Engineer: The target is a putative excisionase from Actinomycetes, and the binder is an 86-residue minibinder.

Target sequence: MPAMTATRTPERVLTVPEVAEHLRVEKHAVYTLIREGELRSIRVGRLIRVPESALTAFLLGDVL

Starting binder: GRRERILAEVFRRVAPVNAALQQEHIQQLPDSKRIRFVRAWRRAARRVREEVVRLVREEGMSQEDAERLMIRELRRAMERIVRRLQ

Folding the sequences together gives this model.
Amino acid sequence: MPAMTATRTPERVLTVPEVAEHLRVEKHAVYTLIREGELRSIRVGRLIRVPESALTAFLLGDVL
Amino acid sequence: GRRERILAEVFRRVAPVNAALQQEHIQQLPDSKRIRFVRAWRRAARRVREEVVRLVREEGMSQEDAERLMIRELRRAMERIVRRLQ
Repeated sequence: MPAMTATRTPERVLTVPEVAEHLRVEKHAVYTLIREGELRSIRVGRLIRVPESALTAFLLGDVL
Repeated sequence: GRRERILAEVFRRVAPVNAALQQEHIQQLPDSKRIRFVRAWRRAARRVREEVVRLVREEGMSQEDAERLMIRELRRAMERIVRRLQ
């Protein structure tokens, strides 16, 4: 388990294209999942990023 | 509590297996059906997870038995979804 309390080792985040590749779907589907609240994301400026833990929870039917 | 720690460990151990199963099965589907697979599988995974939670909390199922059951039911669910979508 990564050290979630360690501020010096931030969790890896993925871009929307990386999530799309991982799930084997098109990018527009990933944006839809984010917009509908099924996949948690964060904003970094104008960019959308998906924490690795959010993708893991999504795959287990959870919303973290 | 003790039951919550068991469940956390079960889900931690099952997560990579679940991810591998998802990737193996989605490759059998054309691109147009893959989002339907992801959503159906996610719904099935939630149902399996909720049943495992109940079994650990209410019936005292061991960590080992919960892991085995969860993996088995996830595999069966994914196979059914792929057959349905082909």

Where do they meet?

Analyst: The site spans two stretches of the target, roughly H22 to E38 and T56 to V63, mixing helices and loops. The binder faces them with its first two helices. The structures and binding effects, however plausible, are computed rather than measured. Each design makes one substitution in the reference, the best binder so far.

Engineer: Does R to F at position 49 reduce the binder's affinity for the target?

Analyst: No, predicted affinity seems steady, so the start remains the reference. On helix 2, arginine hydrogen-bonds to the backbone of target L60, whereas phenylalanine rests against target L60 and V63. Other contacts come and go, and the gains may simply offset the losses.

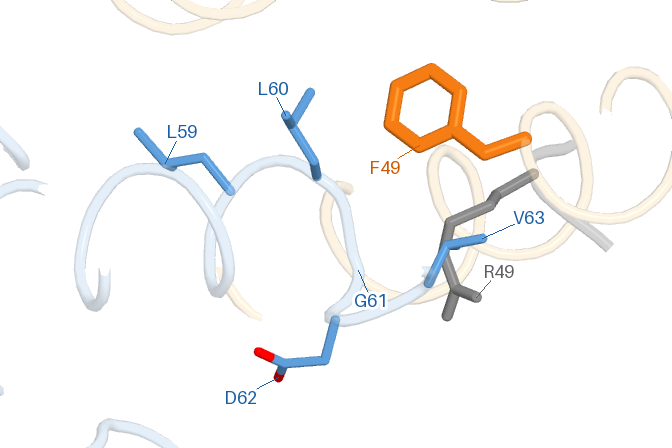
R to F at position 49, with the old side chain gray, the new one orange and target residues L59 to V63 blue. The close-ups each come from a single predicted structure, whose polar contacts are dashed; the text counts only contacts that most of the models share.

Engineer: Does A to V at position 15 do anything to binding at all?

Analyst: Yes, it is predicted to strengthen it, and this design becomes the reference. Alanine on helix 1 only grazes target T56 and L60, while valine sits against both, and binder F11 also reaches L60. The two extra methyl groups probably fill space beside a largely nonpolar patch.

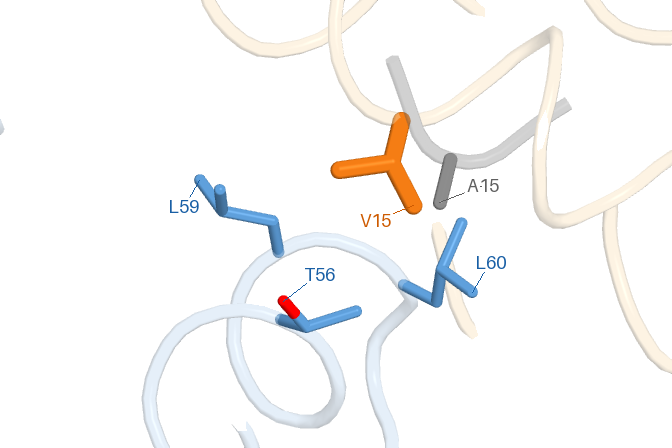
A to V at position 15, beside target T56, L59 and L60.

Engineer: Would R to L at position 46 make this a weaker binder?

Analyst: Yes, a much weaker one in the prediction, so arginine stays. From helix 2 it lies against target G61 and hydrogen-bonds to its backbone. Leucine is shorter and nonpolar, which may suit that loop poorly, but this design has no reliable bound structure to inspect.

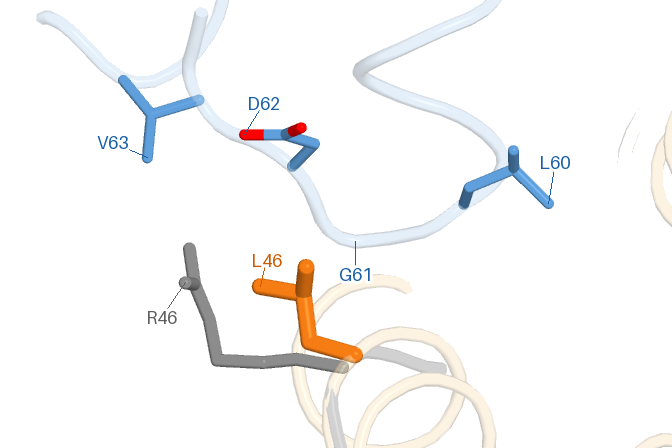
R to L at position 46, overlaid on the earlier design's pose near target L60 to V63.

Engineer: Evaluate R to N at position 39 against the reference.

Analyst: It probably underperforms by a wide margin and is dropped. This helix 2 arginine forms salt bridges with target E36 and E38. The variant cannot be placed with confidence, but a short, neutral asparagine presumably cannot replace a long, positive side chain at that acidic patch.

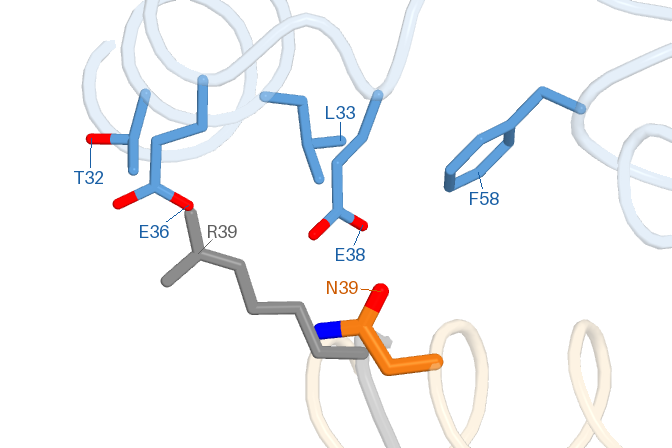
R to N at position 39, with target L33, E36 and E38.

Engineer: State how R to H at position 42 alters the interaction.

Analyst: The modelled interaction is enhanced, and histidine is carried forward. It keeps arginine's packing from helix 2 against target E38, F58 and G61, adds D62, and hydrogen-bonds to the F58 backbone. The compact ring seems to fit well enough to outweigh a lost salt bridge between binder R39 and target E36.

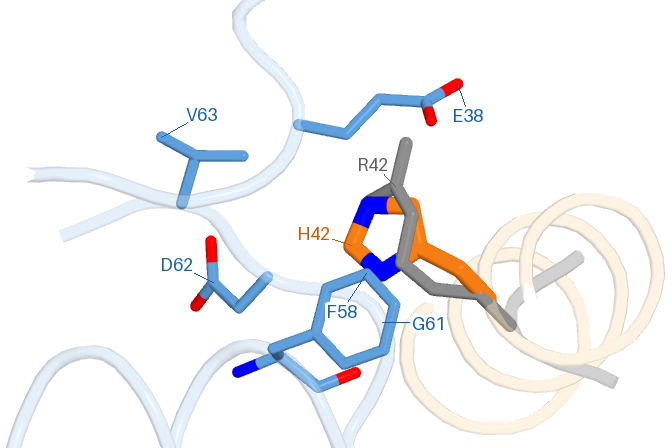
R to H at position 42, among target E38, F58, G61 and D62.

Engineer: Does V to M at position 38 reduce affinity?

Analyst: Yes, computed affinity falls sharply, so valine remains. It nestles from helix 2 against target L33 and F58. Methionine is also hydrophobic, but may be too long for the space. That is an inference, since no trustworthy pose emerges for it.

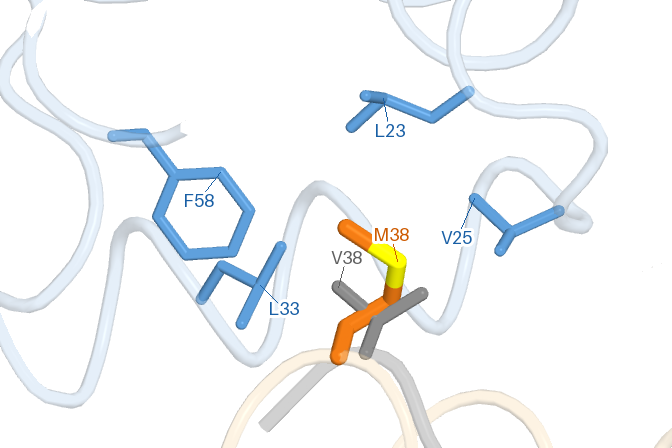
V to M at position 38, near target L23, V25, L33 and F58.

Engineer: Does R to Y at position 46 have any effect on binding?

Analyst: Yes, it is expected to weaken it greatly, and the reference stands. Tyrosine still touches target G61 but lacks arginine's hydrogen bond there. Binder H42 also loses contact with target E38 and D62, and binder R49 loses its bond to the target L60 backbone. The bulky ring may unsettle its neighbours.

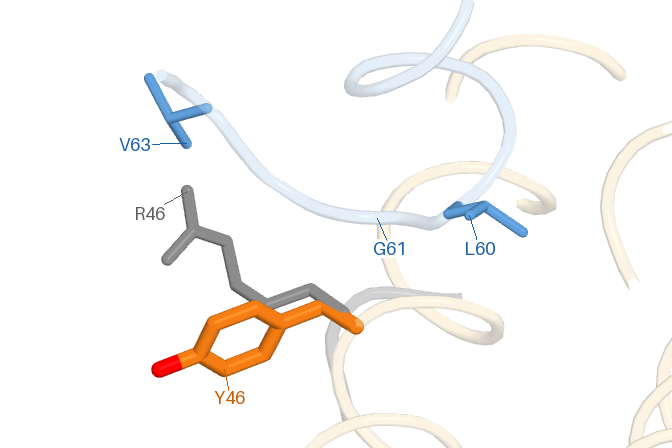
R to Y at position 46, beside target L60, G61 and V63.

Engineer: Tell me whether H to N at position 42 makes a weaker binder.

Analyst: Yes, far weaker by prediction, so histidine is kept. Asparagine can form hydrogen bonds too, but it is smaller than histidine or arginine and may fail to span target E38, F58 and G61. Its own contacts are unknown because the binder's placement is uncertain.

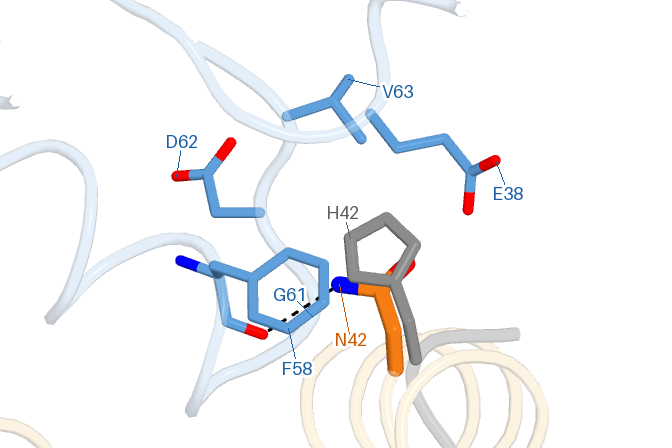
H to N at position 42, with target E38, F58, G61 and D62.

Engineer: How does Q to N at position 23 compare with the reference?

Analyst: It probably underperforms, and glutamine stays. On helix 1, glutamine only brushes target H22 and R24 in this reference, while asparagine packs against R24 and hydrogen-bonds to it. That looks like a gain, so the contacts do not explain the result.

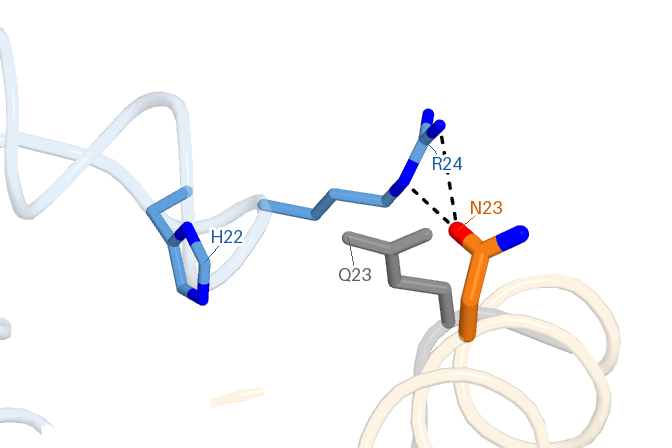
Q to N at position 23, next to target H22 and R24.

Engineer: State what R to H at position 46 does to the interaction.

Analyst: The predicted interaction is diminished, leaving the reference unchanged. Histidine preserves the hydrogen bond to the target G61 backbone and adds contact with V63, perhaps why it costs less than tyrosine. Yet binder H42 and R49 lose the same contacts as with tyrosine, suggesting that rings fit awkwardly here.

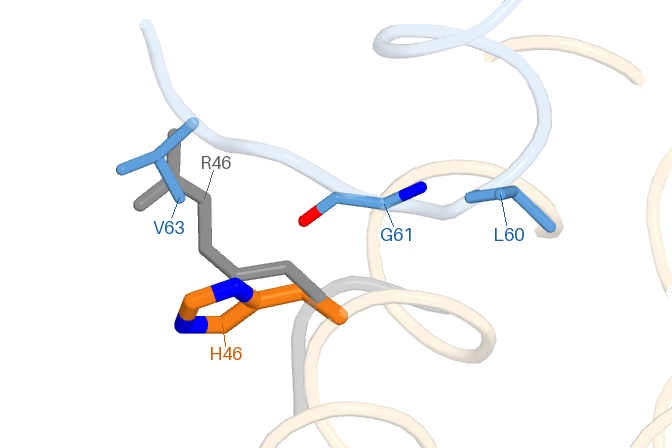
R to H at position 46, near target L60, G61 and V63.

Engineer: Does D to Q at position 31 lower affinity?

Analyst: No, modelled affinity rises, giving a new reference. Aspartate on helix 2 puts a negative charge close to target E26, which is also negative. Neutral glutamine rests against that glutamate, probably relieving the repulsion while keeping the surface polar.

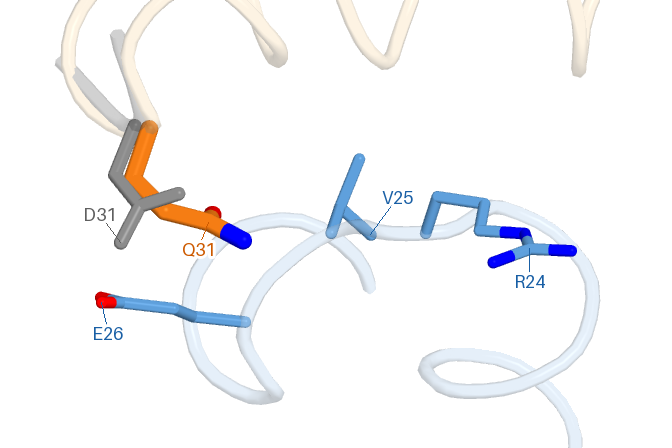
D to Q at position 31, facing target R24, V25 and E26.

Engineer: Does W to D at position 41 change binding at all?

Analyst: Yes, it weakens predicted binding and is not kept. The helix 2 tryptophan makes only glancing contact with target L59, and aspartate has no lasting target contact. The interface explains little here, though aspartate's poor tendency to form helices might contribute.

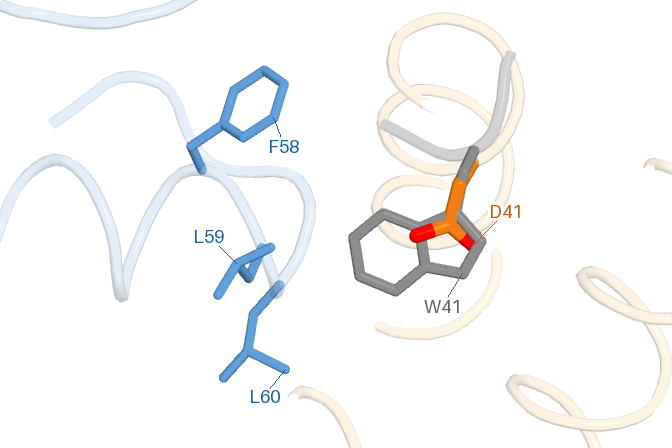
W to D at position 41, beside target F58, L59 and L60.

Engineer: With H42 and Q31 now in the binder, would R to L at position 46 make it weaker?

Analyst: Yes, it is again predicted to be far weaker, so arginine remains. Leucine loses the packing against target G61. Binder H42 loses G61 too, and binder F11 and I35 each shed a contact, although binder R43 gains a salt bridge with target E38. Arginine shows no hydrogen bond to G61 in this reference, so its reach and shape probably matter beyond that bond.

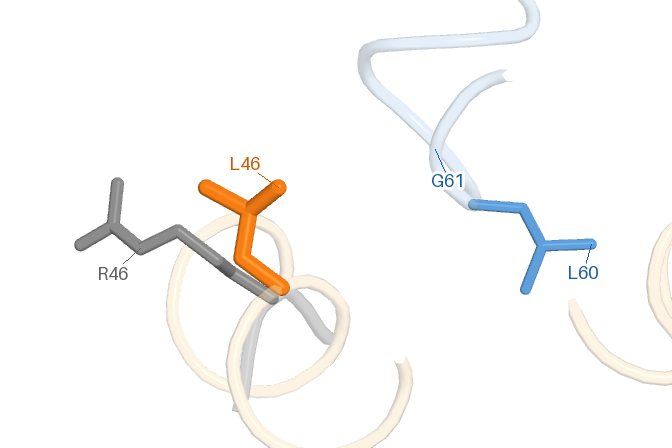
R to L at position 46, with target L60 and G61.

Engineer: Evaluate how R to E at position 34 affects the binder.

Analyst: It probably falls far below the reference and is set aside. Arginine on helix 2 hydrogen-bonds to the backbone of target R24. Glutamate instead touches target V25 and bonds to the E26 backbone, and a few contacts appear elsewhere. Those changes do not account for the drop, but bringing negative charge back near target E26 might.

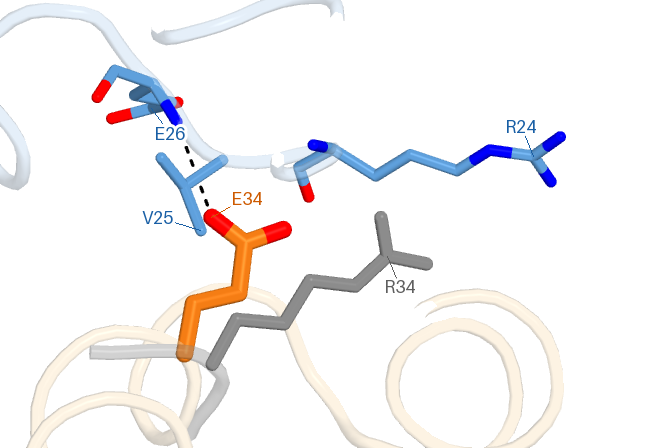
R to E at position 34, alongside target R24, V25 and E26.

Engineer: How does A to L at position 19 alter the interaction?

Analyst: The computed interaction is enhanced, and this design takes over as the reference. Alanine on helix 1 scarcely reaches target L59, whereas leucine settles against it, likely burying more hydrophobic surface. Binder Q22 also gains packing with target L23.

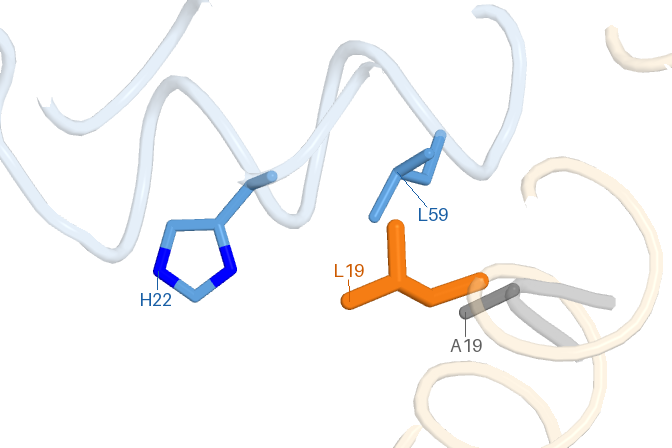
A to L at position 19, near target H22 and L59.

Engineer: Does Q to T at position 22 reduce affinity for the target?

Analyst: No, expected affinity is about level, and the reference keeps glutamine. From helix 1 it touches target L23 and hydrogen-bonds to its backbone, while the shorter threonine merely skims target L59. Either those contacts are worth little, or new packing between binder R39 and target E36 compensates.

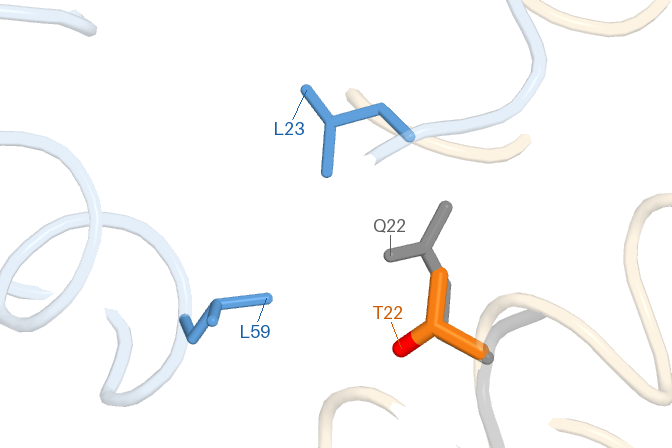
Q to T at position 22, with target L23 and L59.

Engineer: Does I to L at position 35 do anything to binding?

Analyst: Not really, it is predicted to be neutral, and isoleucine stays. Both side chains lie from helix 2 against target A29, T32 and L33, so this patch apparently accepts either branching pattern.

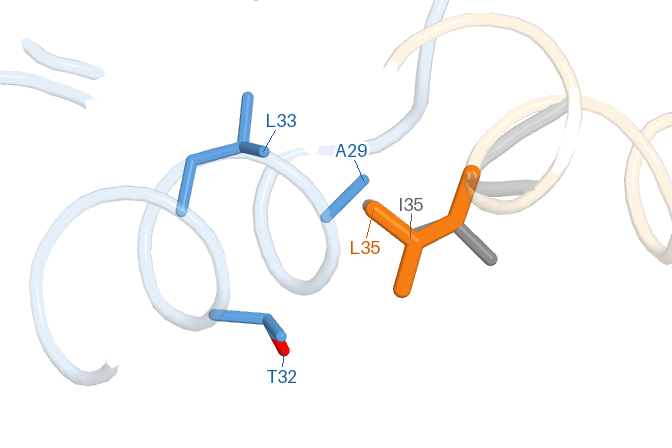
I to L at position 35, against target A29, T32 and L33.

Engineer: Which design ranks highest overall?

Analyst: The one combining A to V at position 15, A to L at position 19, D to Q at position 31 and R to H at position 42. It is predicted to bind far better than the start, with a confidently modelled interface.

Its sequence: GRRERILAEVFRRVVPVNLALQQEHIQQLPQSKRIRFVRAWHRAARRVREEVVRLVREEGMSQEDAERLMIRELRRAMERIVRRLQ

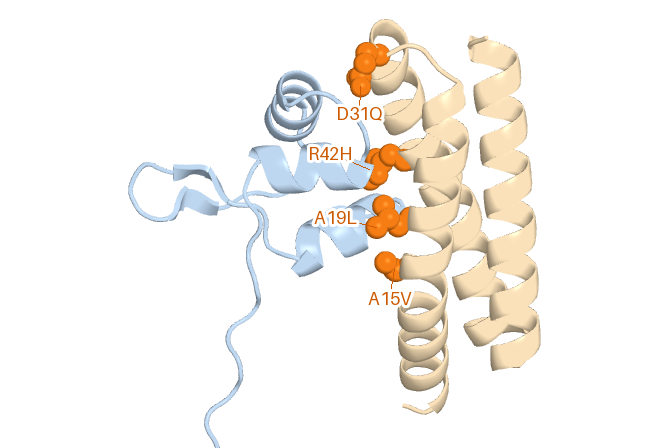
The whole final complex, with the target pale blue, the binder pale orange and the side chains that differ from the start as orange spheres.

Engineer: What does this target want from a binder?

Analyst: The predictions favor hydrophobic side chains sized to their space. On binder helix 1, F11, V15 and L19 cover the patch formed by target T56, L59 and L60. On helix 2, V38 and either isoleucine or leucine at position 35 meet the surface around target L33.

They also favor polar groups that reach the target's exposed backbone: binder R34 to target R24, H42 to target F58, and R46 to target G61. Binder N18 bonds to the target L59 backbone, though no substitution tests it. Near acidic residues, they prefer positive or neutral partners, with binder R39 at target E38 and binder Q31 at target E26. Binder positions 22 and 49 each tolerate the one alternative tried.

On the binder, the predictions argue against negative charge at positions 31, 34 and 41, methionine at 38, the shorter asparagine at 23, 39 or 42, and leucine or a ring in place of arginine at 46.